The target is the pyridoxamine 5'-phosphate oxidase-like FMN-binding protein from Amycolatopsis methanolica.

Target sequence: MNPEEVAEFLHAGHTALVASHRSDRTIHLVPMWYEIVDGNPSMWSFARSQKVLNLRRDPTVTVLVEAGSEYQELRGVQLTGKARIVDDPAEVLRIGAQIHRKYNAPAEAGPQELPEALRRQAAKRVVIVVTVDRTASWDHRKLGGGY

Starting minibinder sequence: NDEEDVEAFRQSLKRAIDLVERSGPDEDEPVDTFNFMSKDSFKSLAPRAGPEAARRLARIYEEGLRLVRDIRRRQRQQ

Computed backbone of the complex, before any changes:
Amino acid sequence: MNPEEVAEFLHAGHTALVASHRSDRTIHLVPMWYEIVDGNPSMWSFARSQKVLNLRRDPTVTVLVEAGSEYQELRGVQLTGKARIVDDPAEVLRIGAQIHRKYNAPAEAGPQELPEALRRQAAKRVVIVVTVDRTASWDHRKLGGGY
Amino acid sequence: NDEEDVEAFRQSLKRAIDLVERSGPDEDEPVDTFNFMSKDSFKSLAPRAGPEAARRLARIYEEGLRLVRDIRRRQRQQ
């Protein structure tokens, strides 16, 4: 994929798989919702979750987003980088609201209509912000789409 | 309009249910997310919907709650 195709694919509302290292060096791998905020893959999670504990200890993170059920339709983007944990309440709410809007409709209302329940959700959470060091992508639809 | 709201609600719940299904039984956060967004969206949409749309929203909401419980029950039986 070219950079524009990568950006469109990451915006399409697919679920990300997020890998982090446990203390015993095995991999913790979980599906997460995310948004690209200021060019950075950003996820929110319970402040004391296993993935947050892992990333505080070792910030090495891999994010995989993929789609397709048939070989000819397979697409994916793998992002490798370092995680930063953001716990500033205002930033957690701001980023969390963007993640919520991406996956939840009917969010046609403006930013001033944040539900009180969303603020309570933000209070339990931190944000994982990934600085991406390396991107890999593939799109099998281009293999056959040429004729 | 009511048709757009009903369809948007259905798709939102489907995405949240998919996240619950793809997660393990020890991951409480996907269920917490589903409970929050489904209740919040239903309470926002139902009062302004016409009677037929409000019934459809209620059905989607109740079916979603049931499905999430069933998913977790099946996962824990393994």

Every structure and binding outcome described here is computed, and none has been measured.

The first candidate carries D26E, at a binder loop position with no lasting target contact. When this edit is modeled, the stability of the complex is essentially unaffected. The longer glutamate also stays clear of the target, which probably explains the indifference, and the starting design is retained.

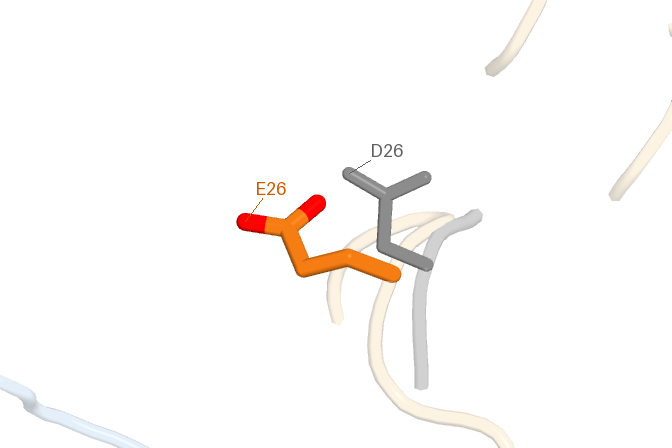
D26E, with the old side chain in gray and the new in orange; target residues, blue in the close-ups, are too distant to be drawn here. Only one of the repeated predictions is pictured each time, with dashes for its possible hydrogen bonds; a bond that most other predictions lack is treated as absent in the text.

The next candidate combines M37V and D40T in helix 2 with L67R in helix 3. M37 packs against target W33, H100 and N104, D40 rests on target P115, and L67 is outside the interface. Upon these edits, the complex is predicted to form more readily, and this becomes the best design so far. V37 keeps target W33 and N104, T40 only grazes target A117, R67 makes no contact, and binder E27 loses its salt bridge to target K51. These sparser contacts do not explain the gain.

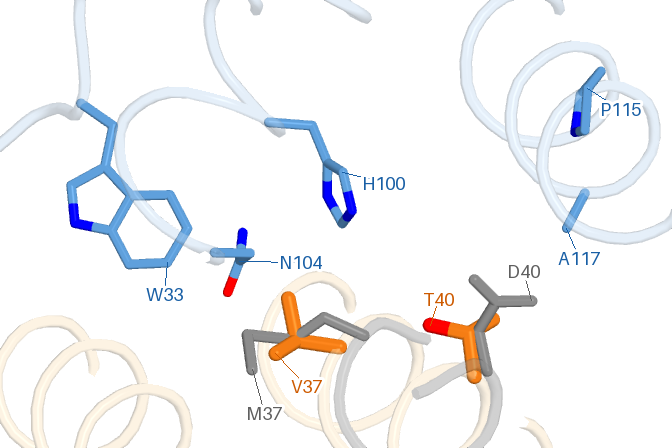
M37V and D40T with target W33, H100, N104, P115 and A117.

A8K and R22Y in helix 1 are tried with E29Y and D32E in helix 2. A8 and R22 lie against target P106 and P31, respectively. E29 hydrogen-bonds to target S45 and the F46 backbone and pairs with target K51 and R125, while D32 contacts target F46, K124 and R125. What these edits do to predicted binding is weaken it greatly, and no reliable pose emerges. A plausible cause is the bulky, neutral Y29 in a site suited to a carboxylate, although the other edits may contribute.

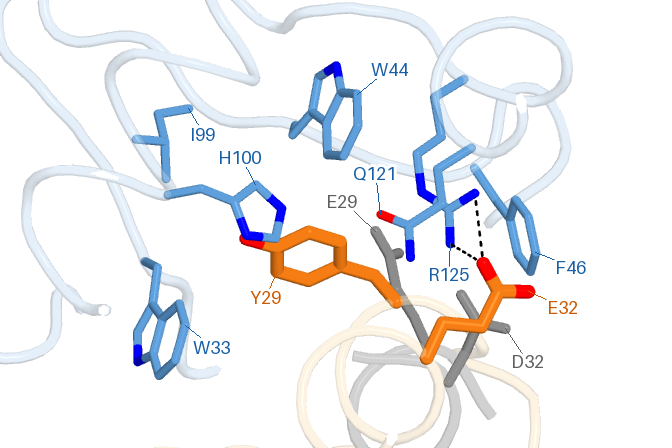
E29Y and D32E with nearby target residues, including W44, F46, Q121 and R125.

T33D changes a helix 2 residue that packs against target W33. This edit renders the binder more potent in predicted binding and is carried forward. D33 keeps that packing and adds a hydrogen bond to target Q121 and a salt bridge to target R125, which gives up its salt bridge with binder E29. Binder E27 also regains target K51. The benefit likely comes from placing a negative charge beside the target arginine.

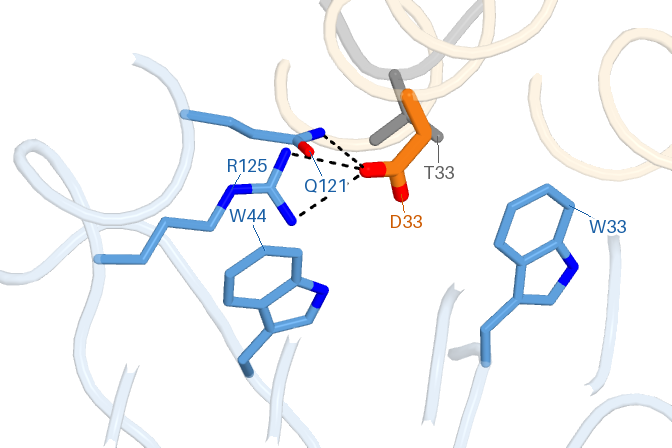
T33D with target W33, W44, Q121 and R125.

L19I alters a helix 1 residue lying against target P31 and W33, and R48Q a helix 2 residue outside the interface. With both, the modeled binder appears to bind less tightly than the best design so far. I19 keeps both partners and adds target M32, while Q48 makes no contact. The contacts offer no clear cause, though a β-branched side chain may fit this helical position less well.

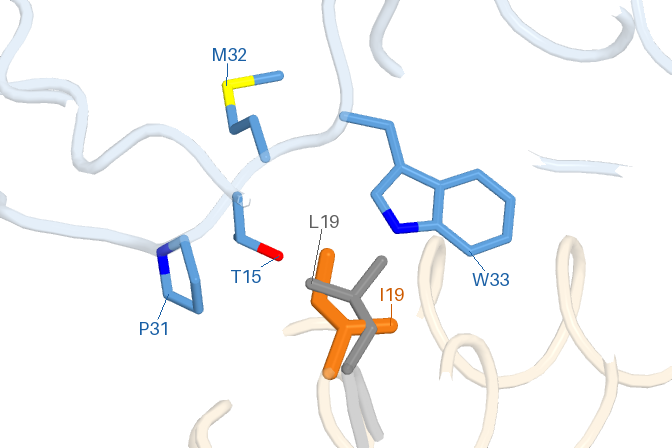
L19I with target T15, P31, M32 and W33.

Another candidate pairs A16G in helix 1 with S41A in helix 2. A16 sits against target W33, and S41 has no persistent partner. When the pair is modeled, the complex is strongly destabilized. G16 only brushes the tryptophan, A41 lightly touches target N104 and A105, and binder D33 loses its hydrogen bond to target Q121. Glycine may both remove useful methyl packing and loosen the helix, but its effect is not isolated.

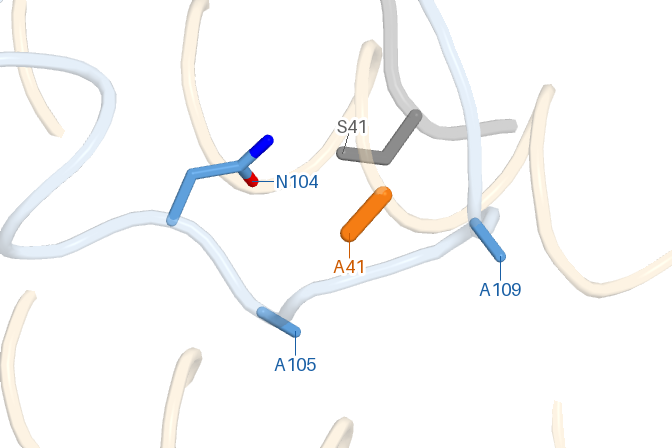
S41A with target N104, A105 and A109.

L19V shortens the side chain on target P31 and W33, and E29L replaces the glutamate that bonds to target S45, F46 and K51. Upon these edits, the complex is expected to form far less readily. The binder cannot be placed with confidence, so its new contacts are unknown. A leucine side chain can supply neither the hydrogen bonds nor the salt bridge of E29, and valine may add a packing defect.

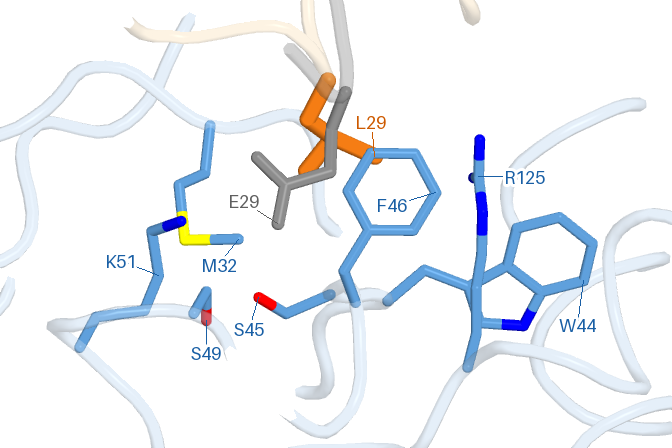
E29L with surrounding target residues, including S45, F46, K51 and R125.

E29L is next combined with R22V and D33N. R22 skims target T15 and P31, E29 bonds to target S45, F46 and K51, and D33 engages target W33, Q121 and R125. The predicted effect on binding is to weaken it sharply, again without a dependable pose. Removing two negative charges that face target K51 and R125 is a likely reason.

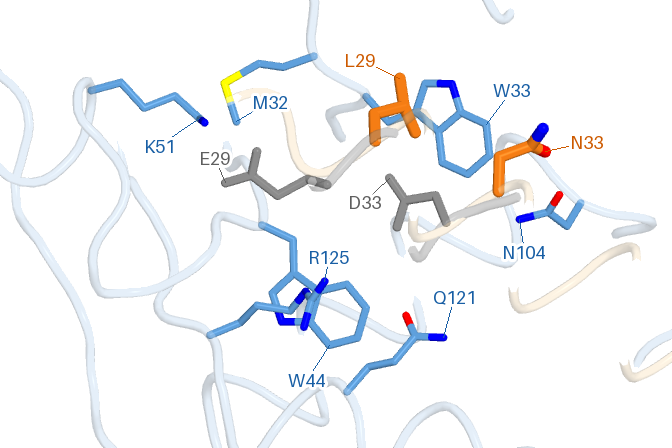
E29L and D33N with target residues including W33, K51, Q121 and R125.

D28E, D33T, S41E and S44G all fall in helix 2. D28 packs against target F46, D33 bonds to target Q121 and R125, S41 is unengaged, and S44 grazes target A109. The set renders the binder less potent in computed binding. E41 gains a hydrogen bond to the target A105 backbone, but E28 and G44 make only faint contacts, and T33 retains just the packing on target W33. Undoing T33D probably contributes, given its favorable effect alone.

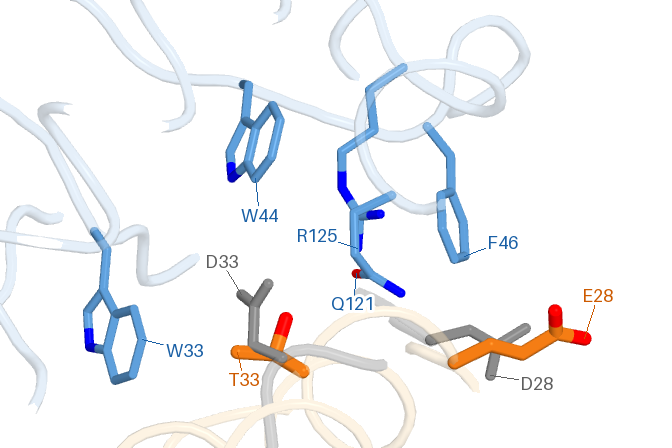
D33T and D28E with target W33, W44, F46, Q121 and R125.

E21A and R22M in helix 1 accompany D32E and F36L in helix 2. E21 has no target partner, and R22 skims target T15 and P31. D32 contacts target F46, Q121, K124 and R125, while F36 lies against target H100, A117, L118 and Q121. With these edits, the binder appears to bind more tightly in the prediction and becomes the best design so far.

The pose shifts. M22 settles on target P31, E32 adds packing on target Q121 but loses R125, and L36 keeps target H100, A117 and L118. A21 stays out of contact. Farther along helix 2, binder T40, S41 and L45 now engage the target between H100 and P106. The smaller leucine may let the helix seat differently, but no single edit can be credited.

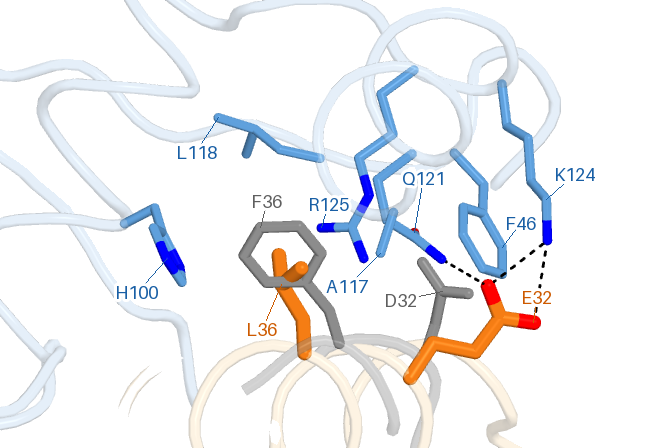
F36L and D32E with target F46, H100, A117, L118, Q121, K124 and R125.

The following candidate carries L19Q and S41Y. L19 covers target P31 and W33, and S41 now hydrogen-bonds to target N104 and the A105 backbone. When these edits are modeled, the complex is destabilized. Q19 trades target P31 for a hydrogen bond to target T15. Y41 reaches target H100, P111 and the N104 backbone, while binder L36 loses target H100 and L118. The new polar contacts apparently fail to repay the lost packing.

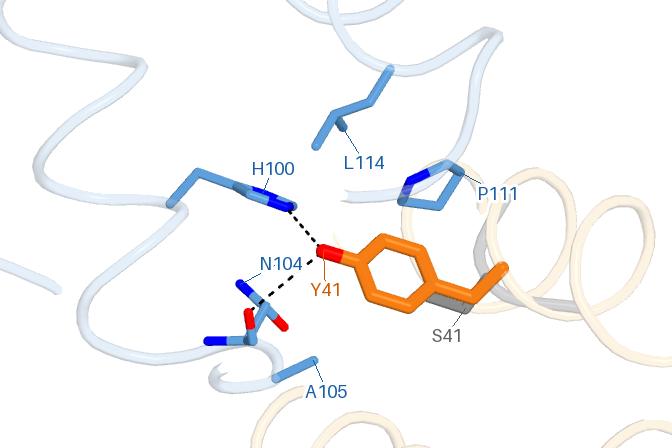
S41Y, with the old binder laid onto the new pose, beside target H100, N104, A105, P111 and L114.

D33N, T40R and L45E are made together along helix 2. D33 pairs with target R125, T40 hydrogen-bonds to target H100 and N104, and L45 rests on target A105 and P106. Upon these edits, the complex is predicted to form much less readily. N33 holds the target arginine by a hydrogen bond in place of the salt bridge, R40 makes only glancing contacts, and E45 disengages. Lost charge pairing, excess bulk and lost nonpolar packing may each play a part.

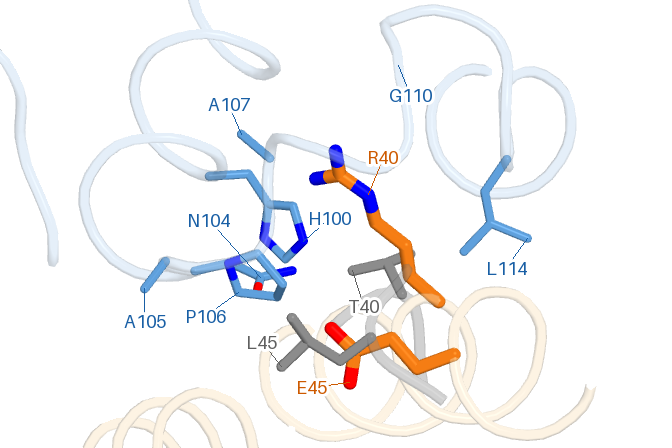
T40R and L45E with target residues including H100, N104, A105 and P106.

S12A in helix 1 is paired with P30A in helix 2. S12 hydrogen-bonds to the backbone of target Y103, and P30 has no steady partner. What the pair does to predicted binding is strengthen it, and both edits are kept. A12 only brushes target Y103 and A105, and A30 makes no contact, so the interface does not account for the gain. Alanine's preference for helices may help at either position.

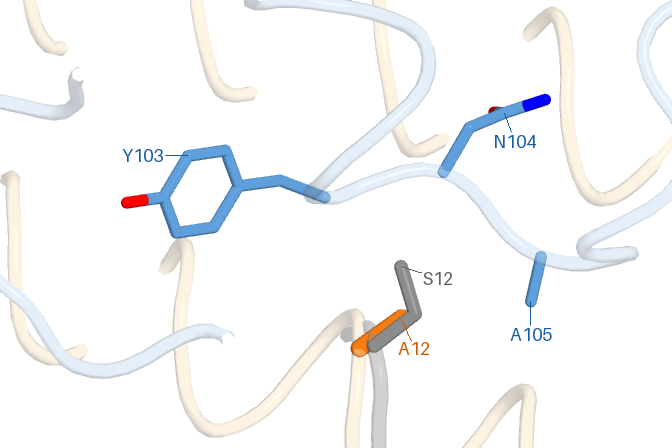
S12A with target Y103, N104 and A105.

S44A changes a helix 2 residue in marginal contact with target P106. The edit renders the modeled binder neither more nor less potent at binding, and it is not kept. A44 packs against target E113, a contact that seems too peripheral to matter.

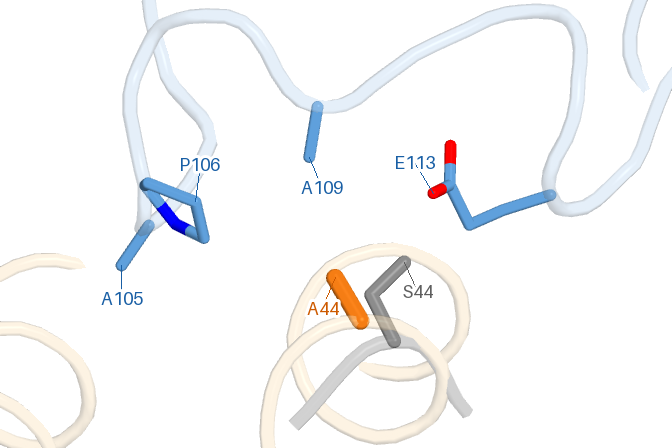
S44A with target A105, P106, A109 and E113.

L19W and L36K replace two leucines, the first on target P31 and W33 and the second on target H100, A117 and L118. With these edits, the binder is predicted to bind far less tightly, and its pose is uncertain. Tryptophan may be too large for its site, and lysine would bring a charge onto a largely nonpolar patch. Either could be responsible.

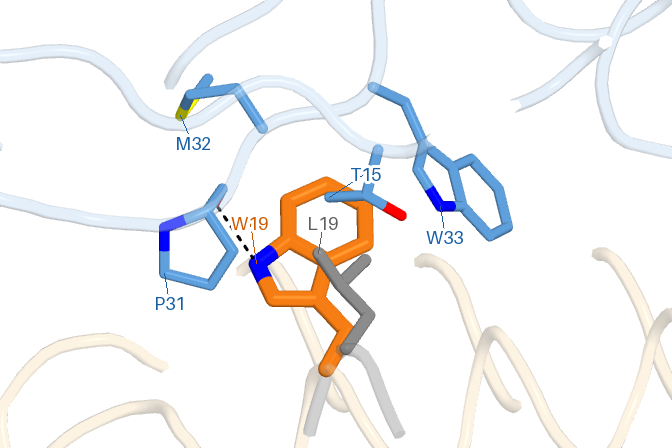
L19W with target T15, P31, M32 and W33.

F9Y and M22F in helix 1 come with E29K and E32D. F9 grazes target A105 and M22 rests on target P31. E29 bonds to target S45, F46, K51 and R125, and E32 contacts target F46, Q121 and K124. When the set is modeled, the complex is greatly destabilized. K29 loses the hydrogen bonds to target S45 and F46 and the salt bridge to target K51, and brings a positive charge near target R125. D32 keeps its salt bridge but not its hydrogen bond, and Y9 and F22 hardly touch the target. Charge reversal is the likeliest cause, in line with the other candidates lacking E29.

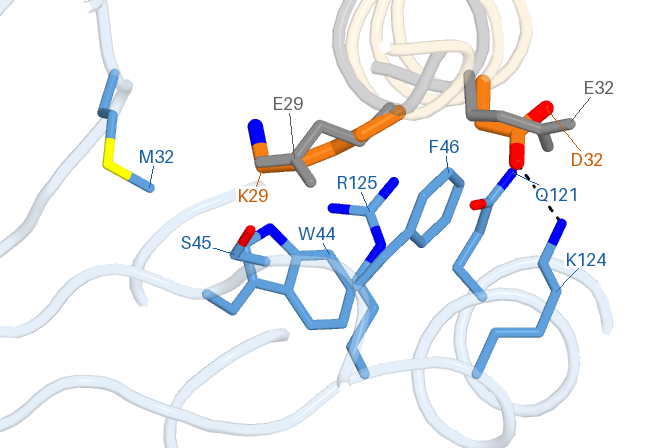
E29K and E32D with target residues including S45, F46, Q121, K124 and R125.

Another candidate combines A12S, L36D and V37I. A12 brushes target Y103 and A105, L36 covers target H100, A117 and L118, and V37 meets target W33, H100 and Y103. Upon these edits, the computed complex forms far less readily. D36 hydrogen-bonds to target H100 but loses the leucine's packing, and binder T40 lets go of that histidine. I37 exchanges target Y103 for N104, and S12 remains marginal. As with lysine, a charge at binder position 36 probably suits the patch poorly.

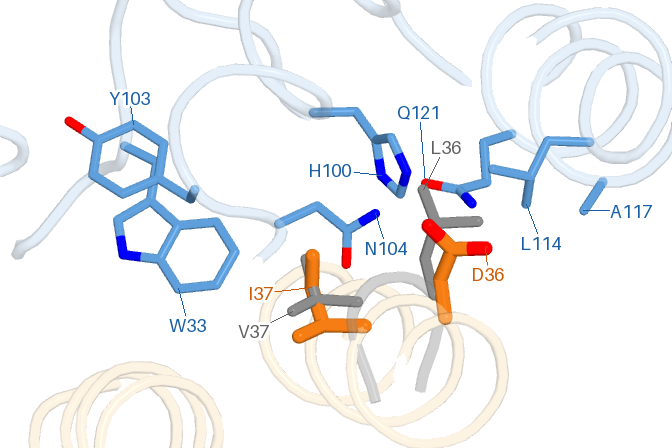
L36D and V37I with target residues including W33, H100, Y103, N104 and A117.

D26E in the loop is combined with N35K and A46S in helix 2, all at positions without lasting target contact. Their predicted effect on binding is to leave it about as it is, and the best design so far stands. None of the new side chains engages the target. Elsewhere, binder D33 gains target H100 while binder E32 loses target F46 and K124, and such shifts may roughly cancel.

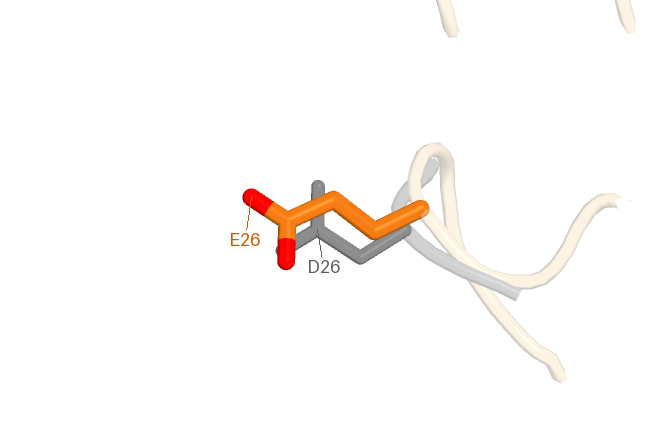
D26E, with no target residue near enough to be drawn.

The overall best design carries S12A, E21A, R22M, P30A, D32E, T33D, F36L, M37V, D40T and L67R. It is predicted to bind far better than the starting design, and its interface is modeled with confidence.

Final sequence: NDEEDVEAFRQALKRAIDLVAMSGPDEDEAVEDFNLVSKTSFKSLAPRAGPEAARRLARIYEEGLRRVRDIRRRQRQQ

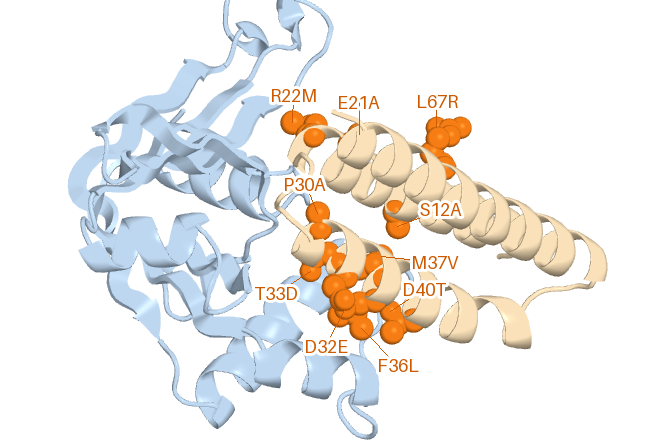
The whole final complex, with the target in pale blue, the binder in pale orange and the side chains that differ from the start as orange spheres.

The predictions favor a binder with acidic side chains facing the target's basic residues. Binder E27 and E29 pair with target K51, E32 with target K124, and D33 with target R125. Aspartate at position 33 has the most direct support, as the only gain traced to a single edit. E29 also hydrogen-bonds to target S45 and F46, and every candidate replacing it fares far worse, though always alongside other edits.

Beside these charges, the predictions favor small to medium nonpolar side chains. Binder A16, L19, M22 and V37 cover the surface around target P31 and W33, L36 sits on target H100, A117 and L118, and L45 on target A105 and P106. Small hydroxyl residues suit binder positions 40 and 41, which between them hydrogen-bond to target H100, N104 and A105. Binder R15, never varied, bonds to the backbone of target G13 and Y103.

On evidence mostly from combined edits, the predictions disfavor removing the acid at binder position 29 or 33, replacing L19, and putting a charge at 36 or 45, glycine at 16, or a bulky residue at 40 or 41. They favor keeping the existing salt bridges and nonpolar packing over trading them for a new hydrogen bond.